Recognition of a glycosyltransferase surface by an antibody Fv

A loop phenylalanine offered a greasy foothold on an otherwise heavily charged surface of the target, a glycosyltransferase family 2 protein from Eubacteriales (possibly just one domain).

Target sequence: MKPLISVIVPIYKVEKYLAICVDSLLRQSYGNLEVILVDDGSPDECPAICDKYQNKDNRIKVIHKKNGGLSDARNVGLDIAQGEYVAFVDSDDFVDEDYIYKLYNALQQNRTSIAVCGSNMCDSG

Starting Fv: VH: QVQLVQSGAEVKKPGSSVKVSCKAFGGGADRLHYSWVRQAPGQGLEWMGRIYPIIDRANYAQKFQGRVTLIADKSTNTAYMELSSLRSEDTAVYYCAGNDALSGIDGLEIWGQGTMVTVSS VL: DIQMTQSPSSLSASVGDRVTITCRASQGIYNYLAWYQQKPEKAPKSLIYAASFLQSGVPSRFSGSGSGTDFTLTISSLQPEDFATYYCQQYRSDRWTFGGGTKVEIK

Predicted starting complex, target first:
């Protein structure tokens, strides 16, 4: 049985990209996920999009918060994450079907419980 | 309400190519994802591929990989499907279908009227 | 690719009948299943998404159920306008697939 992985998605002013991102996460071959959407006080349609997803897939969790910036949104997501491993995904990205599976394999090789997408290495130490 | 209007029927010879257009009209036309679905006479629906114009990314059904190209022109809110090396079994009605990016993919919500492509010598 | 098997391939029914159509996926697709209605020489019309959610404007006599691999479309009381072909479709993976269709004909 594969462990639960928490995917934290900070969200601000990305209404045209958000659903593309979230759909790609929900289609991952690694299925044991919680997807934590952190609405950082977005002034566009993002809050409503988040609520729609929470309604239709029970792996989605939504937090609405006052704008506080990327680091604050990530910390809020971390506070509620229940996964054995944590990943961060930018809300304007599209991830390939095997993205989380590959990330999980990298974490096993580096003995770390936290992975960061983008510029950071999976071995955060 | 977004509407999808497709180009007219075409008759093509085997070995040629066809390019079907799908123009979006109305509120939200500038933020659609598009899928292409075909239906041969008397047959079922067959998904060909999908394009996300906003991120310039397309996915194709395995059967059509290498023969189909999906294109989006954001300046005109028009999607195109080009199918090459046509054979008689490519005779079908070709539909474009779309989703508003704000809604995500909740099935194929918006459908064009279809374009009949006939491949005969 | 995920194969979608519909049954029956056709059926005959009378106005007022309860009609049930099934769809099976070759592997688990959660609730990422849609149902479409198509009348002759018309584009398909979306009926249901996420296995059980009715699209806007779809009559309440239509319902969907199921998750995982086994899914059902039910028409509680068939109306004259419901004679059509019905398709299921998975959108769980990057490569979507339709079922073979179920033609509902007047008895």
């Amino acid at each position: 049985m594969k462990p639960l992985i928490s995917v934290i998605v900070p969200i601000y002013k990305v209404e045209k990209y958000l659903a593309i991102c979230v759909d790609s996460l929900l289609r991952q071959s690694y299925g044991n996920l919680e997807v934590i959407l952190v609405d950082d006080g977005s002034p566009d349609e993002c809050p409503a999009i988040c609520d729609k997803y929470q309604n239709k897939d029970n792996r989605i969790k939504v937090i609405h918060k006052k704008n506080g910036g990327l680091s604050d949104a990530r910390n809020v997501g971390l506070d509620i994450a229940q996964g054995e491993y944590v990943a961060f995904v930018d809300s304007d990205d599209f991830v390939d079907e095997d993205y989380i599976y590959k990330l999980y394999n990298a974490l096993q090789q580096n003995r770390t419980s936290i992975a960061v997408c983008g510029s950071n290495m999976c071995d955060s130490g | 309400q977004v509407q999808l209007v497709q180009s007219g029927a075409e008759v093509k010879k085997p070995g040629s190519s066809v390019k079907v257009s799908c123009k979006a009209f109305g509120g939200g036309a500038d933020r659609l994802h598009y899928s292409w679905v075909r239906q041969a006479p008397g047959q079922g629906l067959e998904w060909m591929g999908r394009i996300y114009p906003i991120i310039d990314r397309a996915n194709y059904a395995q059967k059509f990989q290498g023969r189909v190209t999906l294109i989006a022109d954001k300046s005109t809110n028009t999607a195109y499907m080009e199918l090459s090396s046509l054979r008689s079994e490519d005779t079908a009605v070709y539909y474009c279908a779309g989703n508003d990016a704000l809604s995500g993919i909740d099935g194929l919500e918006i459908w064009g009227q279809g374009t009949m492509v006939t491949v005969s010598s | 690719d995920i194969q979608m098997t519909q049954s029956p391939s056709s059926l005959s029914a009378s106005v007022g009948d309860r009609v049930t159509i099934t769809c099976r996926a070759s592997q688990g697709i959660y609730n990422y299943l849609a149902w479409y209605q198509q009348k002759p020489e018309k584009a398909p019309k979306s009926l249901i998404y996420a296995a059980s959610f009715l699209q806007s404007g779809v009559p309440s006599r239509f319902s969907g159920s199921g998750s995982g691999t086994d899914f059902t479309l039910t028409i509680s009381s068939l109306q004259p306008e419901d004679f059509a072909t019905y398709y299921c479709q998975q959108y769980r993976s990057d490569r979507w697939t339709f079922g073979g269709g179920t033609k509902v004909e007047i008895k």

All structures and outcomes here were computed, with each predicted interface assessed in place of any measurement. Antibody residues are marked VH or VL and numbered sequentially along each chain; unmarked residues belong to the target.

Trial 1. VL Arg92Leu left predicted binding about unchanged. This CDR-L3 arginine had rested against Arg27 and hydrogen-bonded to the backbones of Arg27 and Gln28. Leucine kept the packing and a backbone bond to Arg27, suggesting that the charge was dispensable. The starting design remained the current lead.

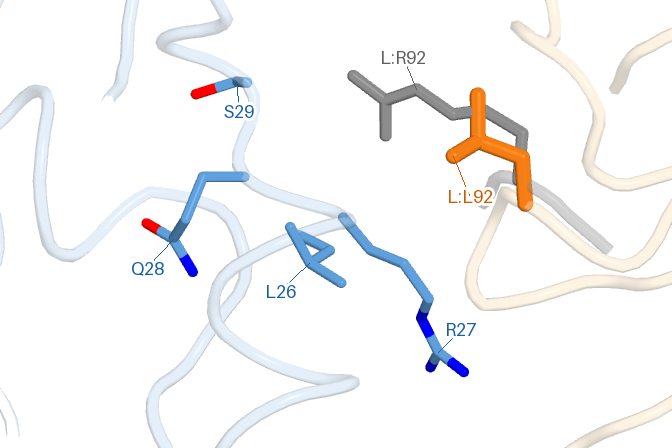
VL Arg92Leu beside target Arg27 and Gln28, with the old side chain gray, the new one orange and target residues blue. Dashes in these pictures mark polar contacts in a single prediction; only those that persist from model to model count as bonds in the text.

Trial 2. VH Ile54Val, Ala101Tyr and Gly104Ala together were predicted to strengthen binding. In CDR-H3, two residues that had only grazed the target gained partners: VH Tyr101 lay against Glu15 and Lys16, while VH Ala104 met Lys52 and Tyr53 and made a backbone bond to Lys56. In CDR-H2, VH Val54 kept Tyr17 and added Lys16. Fuller packing plausibly outweighed a lost salt bridge between VH Asp106 and Lys52. All three swaps were carried forward.

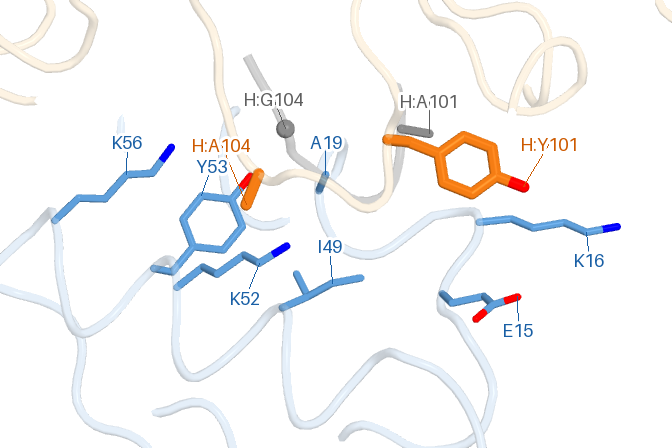
VH Gly104Ala and Ala101Tyr with target Glu15, Lys16, Lys52, Tyr53 and Lys56.

Trial 3. With VH Tyr101Ser, VH Ala104Gly and VL Asp94Thr, the design came out behind in the prediction. The smaller CDR-H3 residues gave up the newly won packing. VL Thr94 hydrogen-bonded to Glu97 but lacked the aspartate's salt bridge to Arg27. Any of these losses could have contributed.

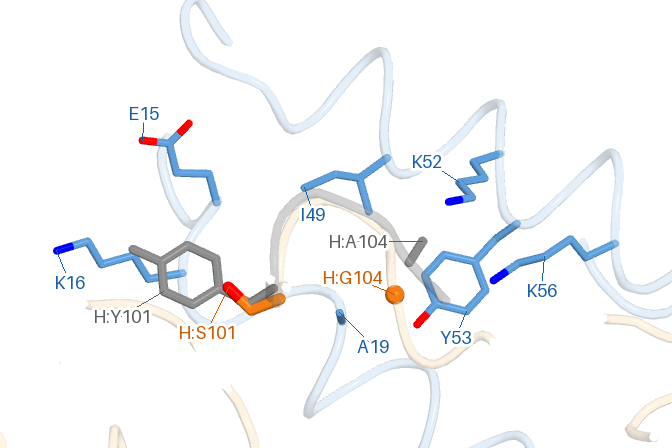
VH Ala104Gly and Tyr101Ser with target Glu15, Lys16, Lys52 and Tyr53.

Trial 4. VH Tyr52Asp with VL Tyr32Asn fell far behind in the prediction, yielding no reliable model of the complex. VH Tyr52 had covered Ile20 and Phe94, while VL Tyr32 had leaned on Leu26 and hydrogen-bonded to Asp57 and Arg59. Short polar side chains were probably poor substitutes for rings on these hydrophobic spots.

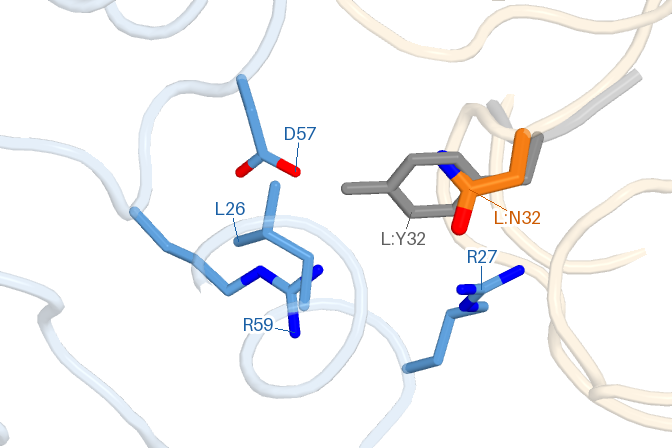
VL Tyr32Asn with target Leu26, Asp57 and Arg59.

Trial 5. VL Asp94Leu alone came out ahead in the prediction. The CDR-L3 aspartate had formed a salt bridge with Arg27, but also sat near the like-charged Glu97. Leucine packed against both, reached Phe94 and kept the backbone bond to Glu97. Added nonpolar contact and relief from repulsion apparently outweighed the ion pair. The swap joined the current lead.

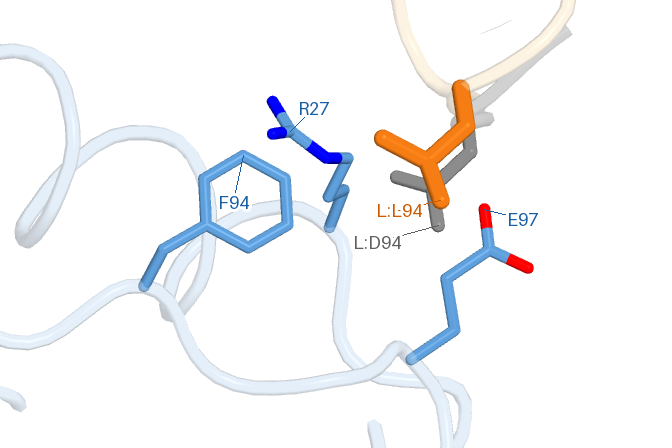
VL Asp94Leu among target Arg27, Phe94 and Glu97.

Trial 6. VH Arg31Leu, VH His33Asn and VL Asn31Ser were predicted to weaken binding greatly. VH position 31 had no stable contact in either form. VH Asn33 only brushed Ile20, where histidine had packed, and VL Ser31 lost the asparagine's hydrogen bond to the Lys56 backbone. Both shorter side chains may have lacked the necessary reach.

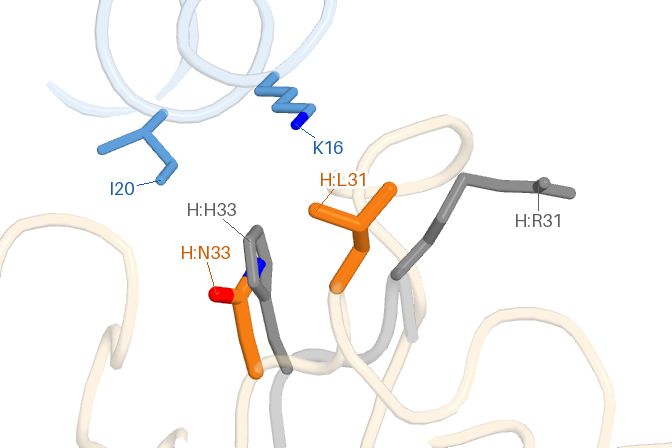
VH His33Asn and Arg31Leu with target Lys16 and Ile20.

Trial 7. The combination of VH Tyr52Trp, VH Ser103Pro and VL Leu94Met came out far behind in the prediction. Tryptophan retained Ile20 and Phe94, and proline packed against Lys52, which serine had scarcely reached. However, methionine lost leucine's contacts with Glu97, and the backbone bond from VH Ala104 to Lys56 disappeared. Proline may have constrained CDR-H3 unfavorably.

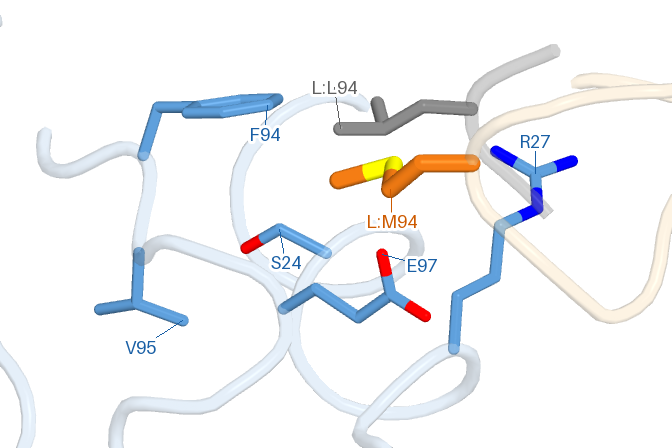
VL Leu94Met with target Arg27, Phe94 and Glu97.

Trial 8. Predicted binding weakened sharply with VH Ile55Phe and VL Tyr32Trp. Phenylalanine kept isoleucine's partners, Tyr17, Ile20 and Phe94. Tryptophan spread across Asp23, Leu26 and Arg27 but lost tyrosine's hydrogen bond to Asp57, and VH Arg57 lost its salt bridge to Asp96. Extra bulk seemingly came at the expense of polar pairing.

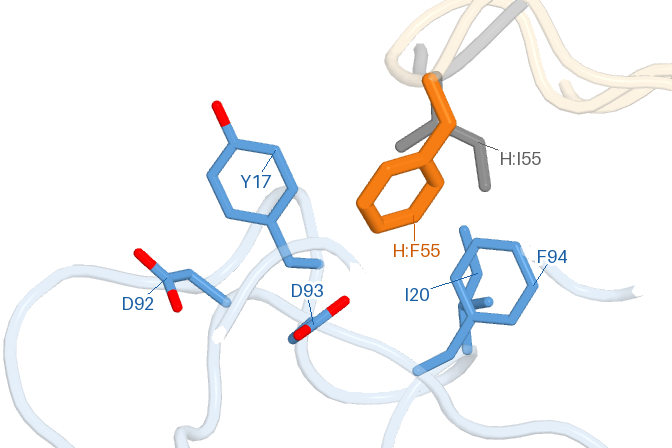
VH Ile55Phe with target Tyr17, Ile20 and Phe94.

Trial 9. VH His33Leu and Ser103Trp put the design far behind in the prediction. Leucine still touched Ile20, and tryptophan traded a faint contact with Lys52 for packing on Ala48. Meanwhile VH Tyr101 lost Glu15 and VH Ala104 lost its bond to Lys56, so the large indole may have displaced its loop.

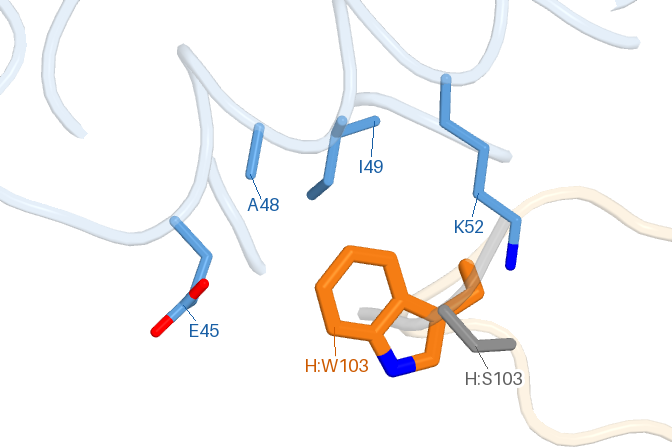
VH Ser103Trp near target Ala48 and Lys52.

Trial 10. VH Tyr101Lys plus VL Tyr32Phe was predicted to weaken binding substantially. The flexible lysine found no lasting contact where the ring had covered Glu15 and Lys16. Phenylalanine kept Leu26 and added Arg27 but, lacking a hydroxyl, could not hydrogen-bond to Asp57. The cost could not be divided between the swaps.

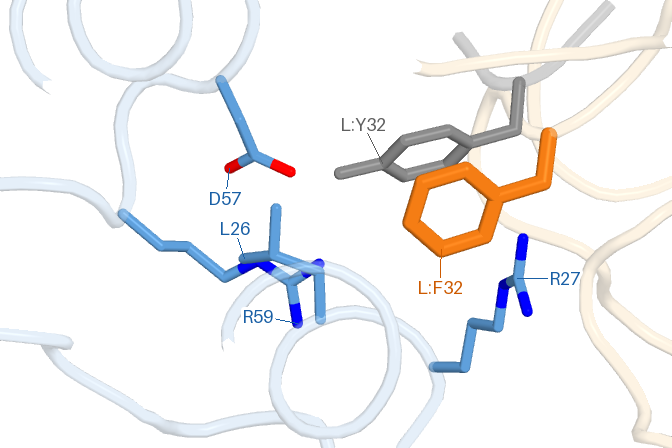
VL Tyr32Phe with target Leu26, Arg27 and Asp57.

Trial 11. VH Ile105Gly with VL Arg92Leu was predicted to strengthen binding. Isoleucine had only skimmed Lys56, and glycine made no steady contact; VL Leu92 sat against Arg27 as in trial 1. Elsewhere, VL Tyr30 gained a hydrogen bond to Arg59, VL Ala50 met Lys56, and VH Asp106 no longer sat near the like-charged Asp23. Removing bulk may have let the loops settle, although the leucine's earlier neutral result came from a different background. Both swaps entered the current lead.

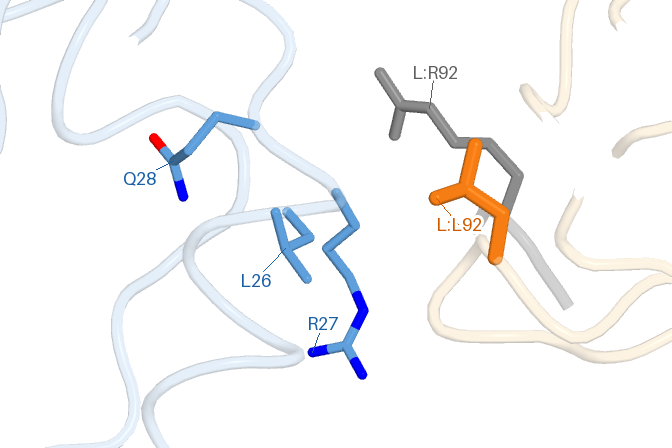
VL Arg92Leu with target Leu26, Arg27 and Gln28.

Trial 12. VH Tyr101Arg, VL Tyr30His and VL Leu92Val came out well behind in the prediction. Arginine kept Lys16 but lost Glu15, despite its complementary charge. Histidine preserved tyrosine's contacts with Arg59, while valine stayed against Arg27 without leucine's backbone bond. These modest changes did not fully explain so large a drop.

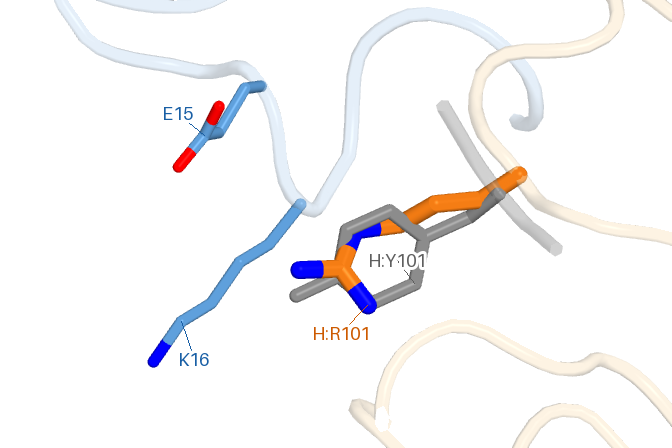
VH Tyr101Arg beside target Glu15 and Lys16.

Trial 13. Binding was predicted to weaken with VH Arg57Val, VH Tyr101Val and the framework swap VL Tyr49Arg. VH Val57 still touched Phe94, but VH Val101 reached Lys16 without Glu15. VL Arg49 gave up tyrosine's packing on Lys56, whose positive charge may have repelled it.

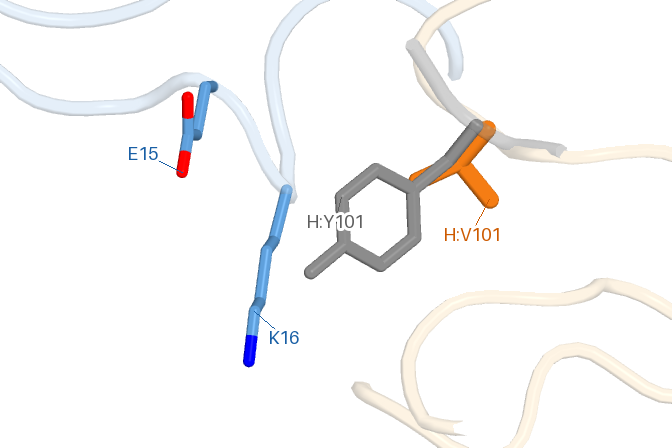
VH Tyr101Val beside target Glu15 and Lys16.

Trial 14. VH Tyr101Gln, VH Asp106Asn and VL Asn31Asp left the design far behind in the prediction, with no trustworthy binding geometry. The swaps removed the ring over Glu15 and Lys16, the charge paired with Lys56, and the amide bonded to the Lys56 backbone. Disturbing several anchors at once was the likely cause.

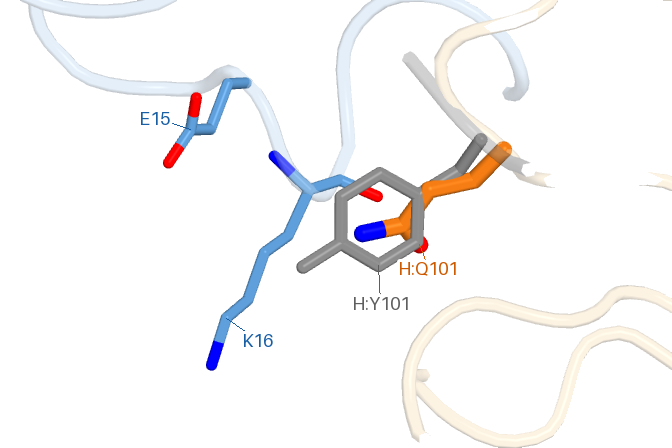
VH Tyr101Gln with target Glu15 and Lys16.

Trial 15. VH Tyr101Pro, VL Tyr49Phe and VL Phe53Glu were predicted to weaken binding severely. Proline exchanged Glu15 and Lys16 for Ala19 and a backbone bond to Lys52. Both VL positions lost their packing on Lys56, and the glutamate formed no salt bridge in return. Aromatic cover seemed to suit this lysine better than another acid.

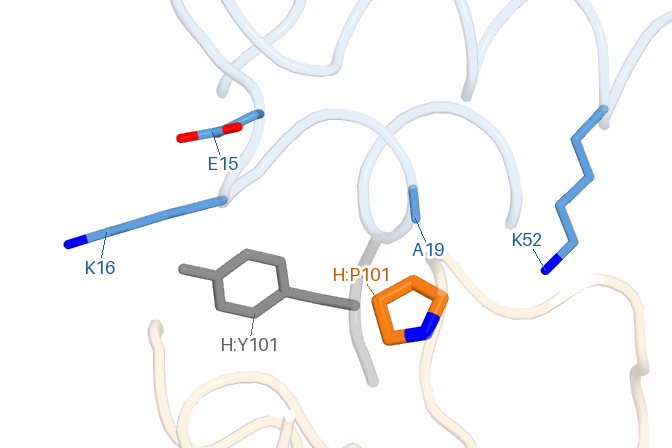
VH Tyr101Pro with target Glu15, Lys16, Ala19 and Lys52.

Trial 16. VL Tyr30Leu came out behind in the prediction. The CDR-L1 tyrosine had both packed against Arg59 and hydrogen-bonded to it, whereas leucine hardly reached it. VL Ala50 and VL Phe53 also lost Lys56. The polar ring probably helped seat VL, and a restored salt bridge between VH Arg57 and Asp96 did not compensate.

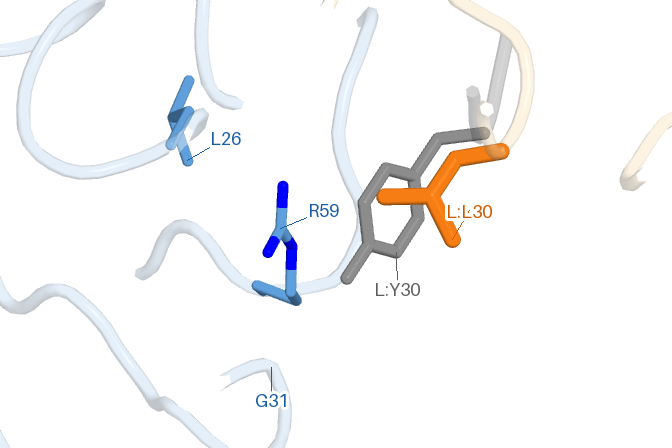
VL Tyr30Leu near target Arg59.

The best design came from trial 11 and stood far ahead of the start in the prediction, with a confidently modelled interface. It carried VH Ile54Val, Ala101Tyr, Gly104Ala and Ile105Gly, with VL Arg92Leu and Asp94Leu.

Final Fv: VH: QVQLVQSGAEVKKPGSSVKVSCKAFGGGADRLHYSWVRQAPGQGLEWMGRIYPVIDRANYAQKFQGRVTLIADKSTNTAYMELSSLRSEDTAVYYCAGNDYLSAGDGLEIWGQGTMVTVSS VL: DIQMTQSPSSLSASVGDRVTITCRASQGIYNYLAWYQQKPEKAPKSLIYAASFLQSGVPSRFSGSGSGTDFTLTISSLQPEDFATYYCQQYLSLRWTFGGGTKVEIK

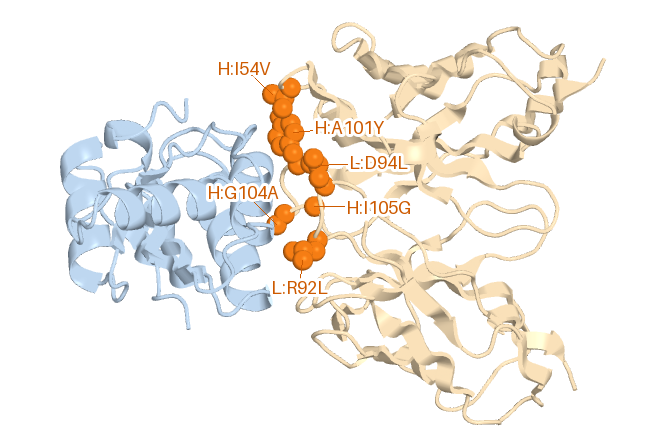
The final complex, with the target pale blue, the Fv pale orange and side chains that differ from the start as orange spheres.

For this target, the predictions favored close packing, even against charged residues. The clearest evidence, from single swaps, supported leucine at VL 94 against Arg27 and Phe94, and tyrosine at VL 30 against Arg59.

Grouped swaps gave less certain support to the rest. The hydrophobic patch of Tyr17, Ile20 and Phe94 was served by VH His33, Tyr52, Val54 and Ile55. CDR-H3 fared best with tyrosine at VH 101 over Glu15 and Lys16, and small residues at VH 103 to 105, including alanine against Lys52 and Tyr53. Lys56 was held by an acid at VH 106, an amide at VL 31 and rings at VL 49 and 53. Tyrosine at VL 32 supplied both a ring for Leu26 and a hydroxyl for Asp57.

The predictions disfavored an acid beside Glu97, tryptophan or proline at VH 103, and trading the interface tyrosines for other residues, including ones whose charge looked complementary.